Target, the divalent-cation tolerance protein CutA from bacteria: MSKKTEYCVVMTTCPTQLEADTHARAIIEKGLGACVQTSQIQSHYQWEGKVQTENEILMRIKTTCAKYSDVEAYLVAEHSYEVPQIIQLPITAGLSEYLDWVKKETK

Starting design, an 89-residue minibinder: QQQQQNILEALADRNFPEEQLREEIRMYRIVIRRLIEILQAEIRRFRNSSSREDRRESARKIVRIIRKIARSIRFKRFLQIHLRRVQQQ

Here is the predicted structure of the unmutated complex.
Amino acid sequence: MSKKTEYCVVMTTCPTQLEADTHARAIIEKGLGACVQTSQIQSHYQWEGKVQTENEILMRIKTTCAKYSDVEAYLVAEHSYEVPQIIQLPITAGLSEYLDWVKKETK
Amino acid sequence: QQQQQNILEALADRNFPEEQLREEIRMYRIVIRRLIEILQAEIRRFRNSSSREDRRESARKIVRIIRKIARSIRFKRFLQIHLRRVQQQ
Repeated sequence: MSKKTEYCVVMTTCPTQLEADTHARAIIEKGLGACVQTSQIQSHYQWEGKVQTENEILMRIKTTCAKYSDVEAYLVAEHSYEVPQIIQLPITAGLSEYLDWVKKETK
Repeated sequence: QQQQQNILEALADRNFPEEQLREEIRMYRIVIRRLIEILQAEIRRFRNSSSREDRRESARKIVRIIRKIARSIRFKRFLQIHLRRVQQQ
């Protein structure tokens, strides 16, 4: 089976670091991801006809494609936004020992 | 209750500076206002629905939005409590 379809990064954005940290803890504890990385970003988007600029927290969740739907379900339920960004980016290549670790840490 | 424990543990793991606490409280004020606007729009859709299935779907969304408002208020409350403690030191 091709490894390029087995692993992925799930990306979402949170309004605050506190919320991102809260979700990161839950995702790791539930075995939904091996690692969650956060970074402060600036988002630009249309809202009610105007371009908005807001500081947000980007979450990168290293996991398996088998877990994507469980991660999505968690975020849909627990995220403060009604329609949060939730997207999956496939990992097409990676250090095998690292990817083995990702698989080991996700249930 | 489990949500509150996860929030408390996240706060304990990180030393949030006062400026960041203020900014995050501000962000939740925006989030809550937008959720209220979305809720008002969904209530109008519920009232204007002509089919039982459309009305049920709208009702499910209304409940979900109310829960997200409550969660956002909880996050903001914990930030406010923590900010007060930092300001009193």

The site centres on the target helix running from Gln17 to Lys30, where exposed Leu18 sits among charged side chains. It extends over the target's Pro15 and Thr16, its Val76 to Glu82 stretch, and its strand residues Tyr45, Trp47 and Glu54. The binder covers this surface with three helices. Below, residues belong to the binder unless marked as the target's.

All structures and outcomes here are computed predictions, not measurements, and real binding may differ.

## Variant 1: positions 10, 34 and 71

Together, Ala10 to Asn, Arg34 to Phe and Arg71 to His are predicted to compromise affinity severely. Asn10 in helix 1 loses the packing on target Asp21. Phe34 in helix 2 still rests on target Trp47 but cannot hydrogen bond to target Tyr45. His71 in helix 3 hydrogen bonds to target Glu78 without the former salt bridge. Any of these losses could contribute, and the starting sequence remains the working design.

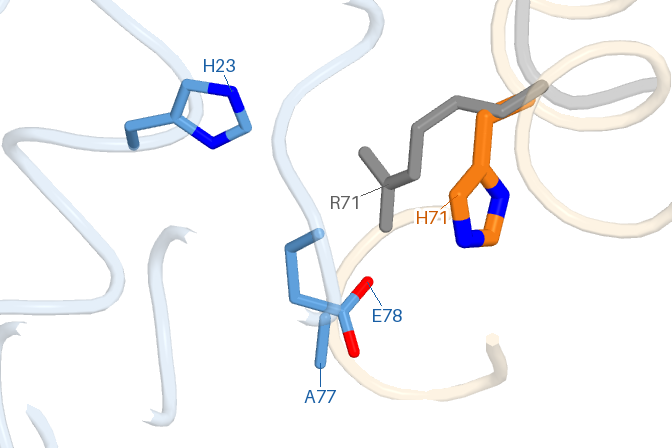
Arg71 to His near target Ala77 and Glu78, with the old side chain gray, the new one orange and target residues blue. Dashes in these pictures mark polar contacts in a single prediction; the discussion ignores those that don't recur across predictions.

## Variant 2: position 10

Upon changing Ala10 to Val, the complex is predicted to form more readily. Alanine touches only target Asp21, whereas valine also reaches target Leu18 and Arg25. Its extra methyl groups probably fill space between helix 1 and the target helix. This becomes the working design.

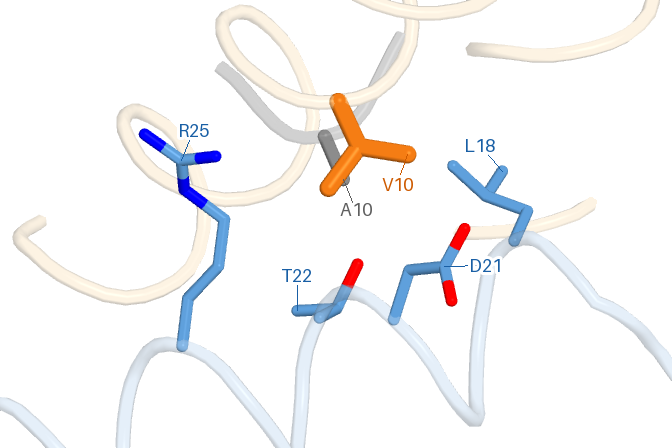
Ala10 to Val beside target Leu18, Asp21, Thr22 and Arg25.

## Variant 3: positions 30, 31 and 65

Compared with the working design, the binder carrying Ile30 to Arg, Val31 to Ile and Ile65 to Glu shows a loss of predicted affinity. In helix 2, Arg30 gains a salt bridge to target Glu54, while Ile31 keeps target Pro15 but loses target Tyr81. In helix 3, Glu65 puts a negative charge where isoleucine packed on target Glu82. Repulsion and lost packing may outweigh the new bridge, and the variant is dropped.

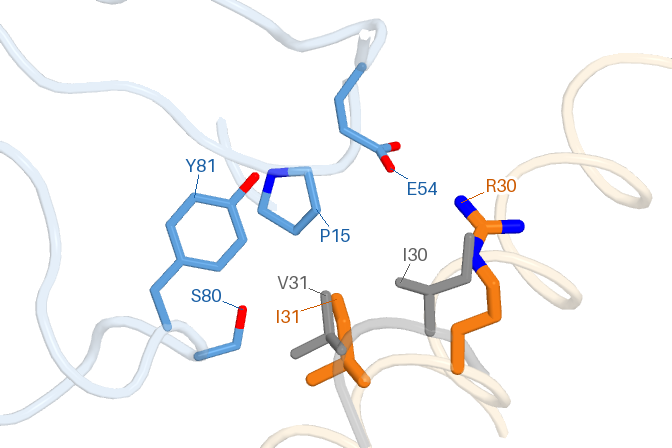
Val31 to Ile and Ile30 to Arg, with target Pro15, Glu54 and Tyr81.

## Variant 4: position 14

Arg14 is changed to Trp, and the expected result is impaired binding. This helix 1 position trades its salt bridge with target Asp21 for a hydrogen bond. The carboxylate seems to prefer a charged partner to a bulky neutral ring, so Arg14 stays.

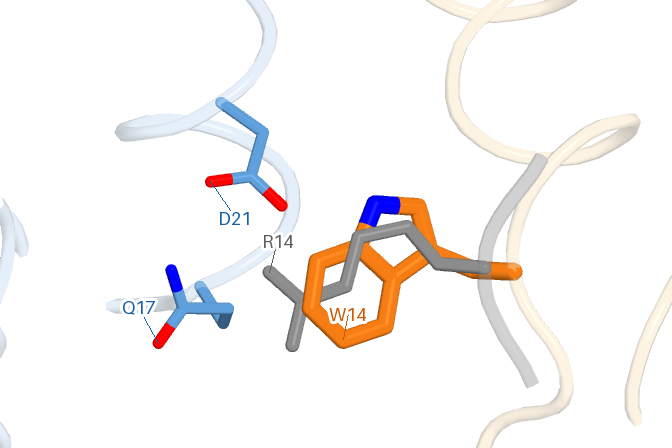
Arg14 to Trp near target Gln17 and Asp21.

## Variant 5: position 10

The model estimates that Val10 to Pro diminishes binding. Packing on target Leu18, Asp21 and Arg25 disappears, and neighbouring Glu9 loses its salt bridge to target Arg25. Proline lacks the backbone NH that a helix uses, so it may distort helix 1. Val10 is kept.

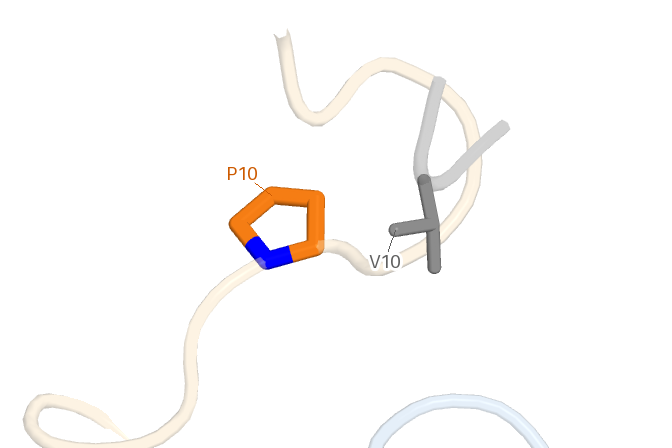
Val10 to Pro, with the old binder laid onto the new pose.

## Variant 6: position 28

The Tyr28 to Asp substitution sharply reduces predicted affinity. From helix 2, tyrosine lies against target Pro15 and Thr16 and hydrogen bonds to target Thr16 and Glu19. Aspartate only grazes target Thr16. It is probably too short, and its charge is a poor match for target Glu19. Tyr28 stays.

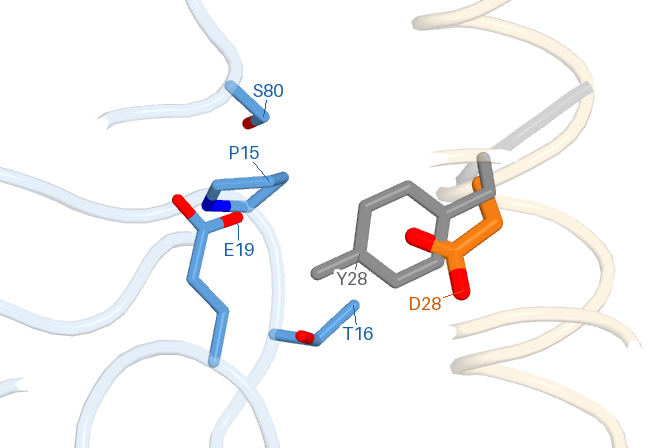
Tyr28 to Asp beside target Pro15, Thr16 and Glu19.

## Variant 7: positions 6, 65 and 75

With Asn6 to Tyr, Ile65 to Asn and Phe75 to Tyr, the complex is expected to form less readily. Tyr6 in helix 1 spreads over target Asp21, Thr22 and Arg25 but gives up a hydrogen bond to target Glu29. Asn65 still touches target Glu82. Tyr75 in helix 3 loses the packing on target Leu18, Glu19 and Thr22, and Leu11 also leaves target Leu18. Uncovering that leucine may be the cost, though no single substitution can be blamed. None is kept.

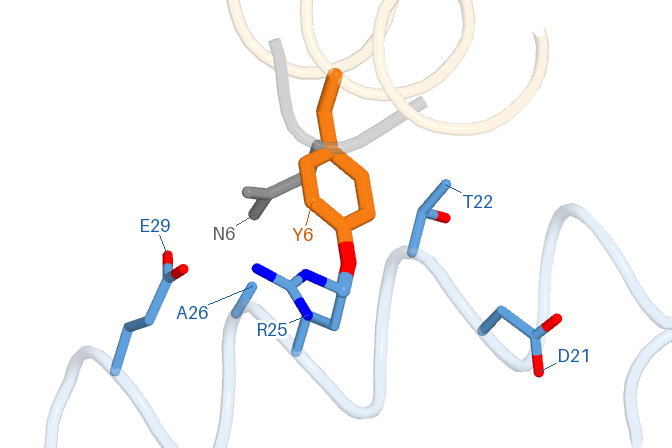
Asn6 to Tyr near target Asp21, Thr22, Arg25 and Glu29.

## Variant 8: positions 34, 72 and 75

Relative to the working design, the binder with Arg34 to Phe, Ser72 to Asn and Phe75 to Arg shows a large loss of computed affinity. Asn72 in helix 3 gains a hydrogen bond to the backbone of target Ser80, and Arg75 forms a salt bridge with target Glu19. However, position 75 no longer covers target Leu18 and Thr22, and Phe34 again loses the bond to target Tyr45. The new polar contacts apparently cannot compensate, and the variant is set aside.

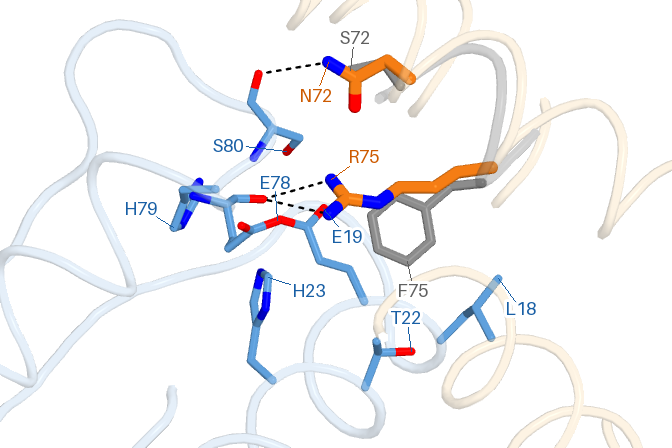
Phe75 to Arg and Ser72 to Asn, with target Leu18, Glu19, Thr22 and Ser80.

## Variant 9: positions 6, 13 and 75

The binder receives Asn6 to Arg, Asp13 to Asn and Phe75 to Tyr, and predicted binding is enhanced. Arg6 turns the hydrogen bond with target Glu29 into a salt bridge and lies along target Arg25 and Ala26, despite nearby target Lys30. Asn13 loses the bridge to target Arg25, while Tyr75 this time preserves the ring's packing. Arg6 is a plausible source of the gain but is not tested alone. All three enter the working design.

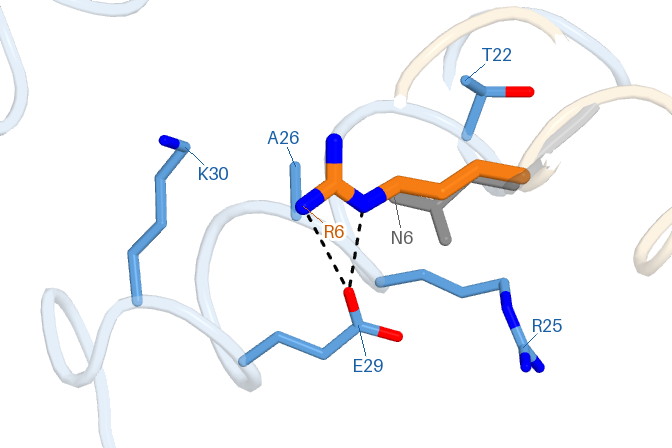
Asn6 to Arg beside target Arg25, Ala26, Glu29 and Lys30.

## Variant 10: positions 24, 35 and 68

By the model's estimate, Glu24 to Asp, Leu35 to Tyr and Lys68 to Arg greatly diminish binding. Glu24 in helix 2 hydrogen bonds to the backbone of target Gln17 and Leu18, at the start of a helix, where free NH groups suit a carboxylate. The shorter Asp24 loses these bonds. Tyr35 and Arg68 add contacts around target Ser80 to Glu82, but Met27 and Val31 come off target Pro15. Helix 2 may be seated less well, and the variant is dropped.

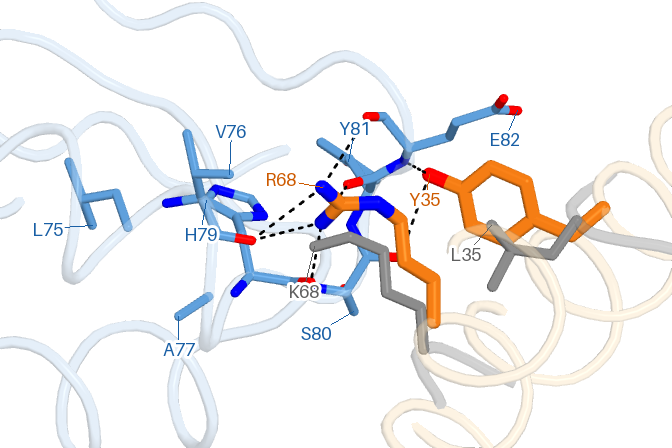
Lys68 to Arg and Leu35 to Tyr, with target Val76 and His79 to Glu82.

## Variant 11: position 2

The Gln2 to Glu substitution leaves predicted affinity about the same. Glutamine, at the tip of helix 1, has no lasting target contact, and glutamate merely brushes target Lys30, probably too loosely to matter. The working design keeps Gln2.

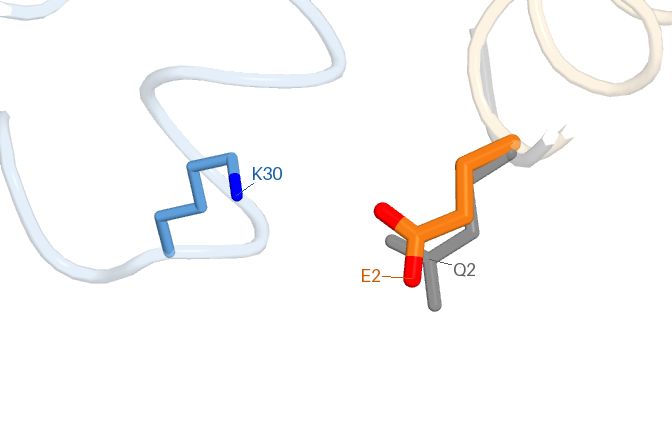
Gln2 to Glu near target Lys30.

## Variant 12: position 64

Upon changing Arg64 to Asn, the complex is predicted to form about as readily. Helix 3 loses a salt bridge to target Glu82, with nothing in its place. That bridge appears to contribute little, as is common when water competes for both charges. The substitution is not carried forward.

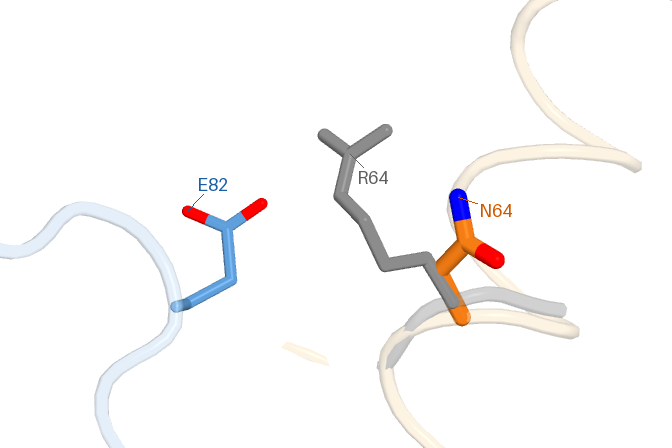
Arg64 to Asn near target Glu82.

## Variant 13: positions 6, 9 and 14

Against the working design, the binder carrying Arg6 to Tyr, Glu9 to Met and Arg14 to Leu shows lower modelled affinity. These positions lose their salt bridges to target Glu29, Arg25 and Asp21, respectively. Each new side chain still touches that partner, and Tyr6 hydrogen bonds to it. Helix 1 thus seems to benefit from matching charges as well as shape. The charged residues stay.

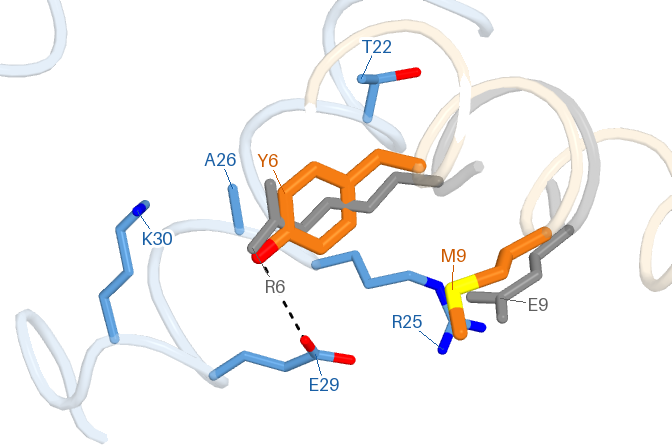
Arg6 to Tyr and Glu9 to Met, with target Arg25, Ala26 and Glu29.

## Variant 14: positions 24, 27 and 37

Helix 2 is altered by Glu24 to Arg, Met27 to Trp and Glu37 to Asp. Severe impairment of binding is predicted. The model cannot place this binder reliably, so there are no new contacts to explain the result. Arginine would presumably be a poor partner for the target backbone NH groups that Glu24 binds, and tryptophan might crowd target Pro15 and Glu54, where Met27 sits. The working design is unchanged.

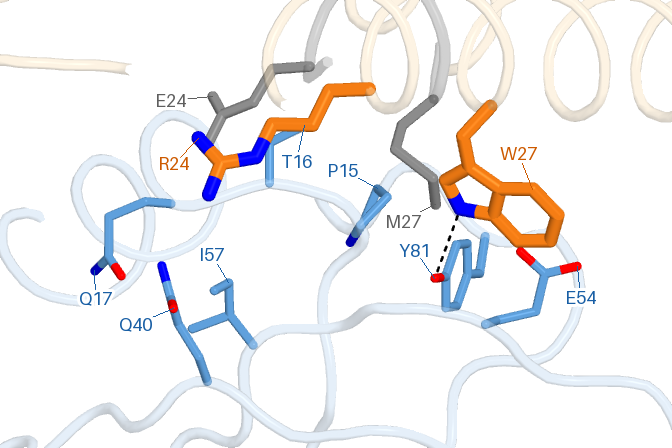
Glu24 to Arg and Met27 to Trp, with target Pro15, Thr16, Gln17 and Glu54.

## Variant 15: positions 14, 24 and 64

The model estimates that Arg14 to His, Glu24 to Asn and Arg64 to Ile weaken binding substantially. His14 replaces the salt bridge to target Asp21 with a hydrogen bond, and Asn24 loses the backbone bonds to target Gln17 and Leu18. Ile64 releases target Glu82, but losing that bridge was tolerated in variant 12, which points toward positions 14 and 24. Nothing is carried forward.

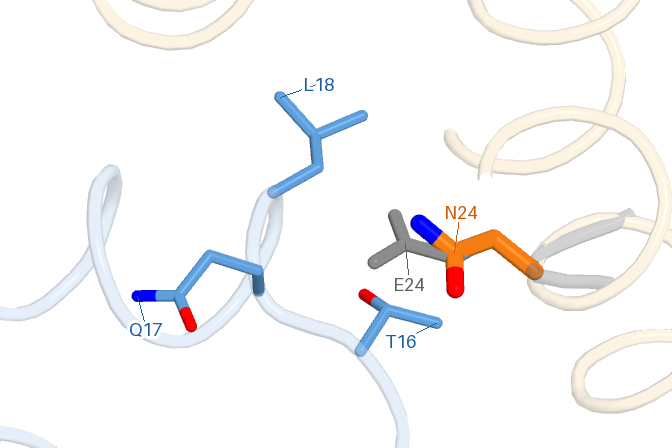
Glu24 to Asn beside target Thr16, Gln17 and Leu18.

## Variant 16: positions 2, 13 and 71

The Gln2 to Glu, Asn13 to Asp and Arg71 to Ile substitutions boost predicted affinity. Asp13 restores the salt bridge to target Arg25. Ile71 packs against target Glu78 and Ser80, while Arg67 takes over the bridge to target Glu78 and the bond to the backbone of target Ala77. Glu2 only skims target Lys30 and was neutral alone, so the gain probably comes from Asp13, Ile71 or both. This becomes the working design.

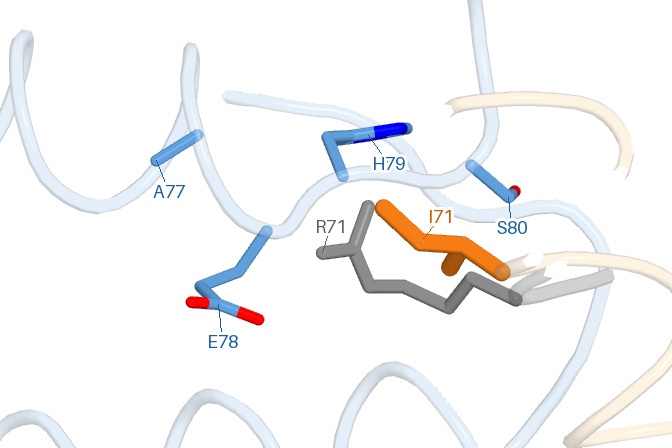
Arg71 to Ile beside target Ala77, Glu78, His79 and Ser80.

## Variant 17: position 68

After changing Lys68 to Phe, the complex is expected to form far less readily. From helix 3, lysine hydrogen bonds to the backbone of target Val76 and His79 and rests on target Ser80 and Tyr81. The variant has no dependable modelled position. A likely reason is that phenylalanine cannot donate hydrogen bonds to the carbonyls at the end of this target helix. Lys68 stays.

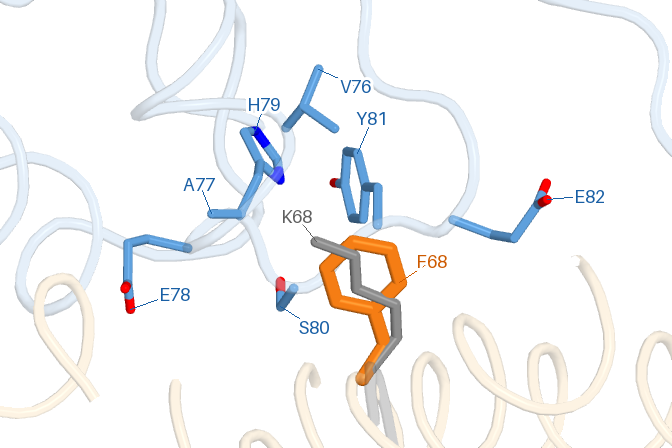
Lys68 to Phe, laid onto the earlier design's pose, with target Val76 to Glu82.

## What the predictions favor

The best design overall is variant 16, with far better predicted binding than the start. It carries Gln2 to Glu, Asn6 to Arg, Ala10 to Val, Arg71 to Ile and Phe75 to Tyr.

Final sequence: QEQQQRILEVLADRNFPEEQLREEIRMYRIVIRRLIEILQAEIRRFRNSSSREDRRESARKIVRIIRKIAISIRYKRFLQIHLRRVQQQ

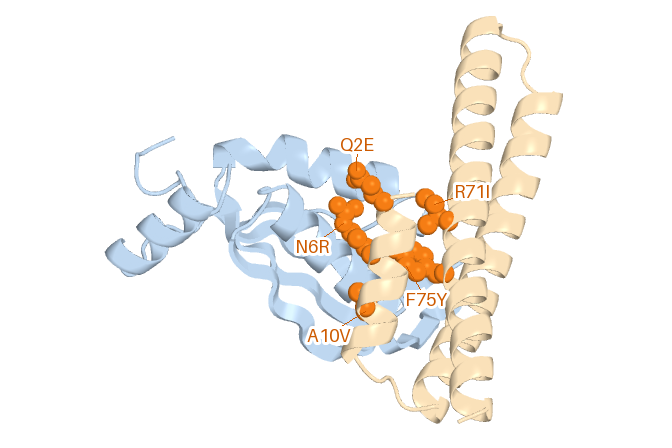
The final complex, with the target pale blue, the binder pale orange and side chains that differ from the start as orange spheres.

The predictions favor side chains that satisfy the target's exposed backbone: glutamate at 24 for the start of one helix, and lysine at 68 for the end of another. They also favor Tyr28 over target Pro15 and Thr16, and nonpolar cover for target Leu18, including valine at 10 and an aromatic ring at 75. Along helix 1, charges do best mirroring the target's, with Arg6 facing target Glu29, Glu9 and Asp13 facing target Arg25, and Arg14 facing target Asp21. Among these positions, only 10, 14, 28 and 68 are tested singly.

Positions 2 and 64 appear tolerant. The predictions disfavor proline at 10, aspartate at 28, and bulky rings in place of Arg14 or Lys68. Less directly, they argue against replacing Glu24, losing the bond from Arg34 to target Tyr45, or placing an acid beside target Glu82.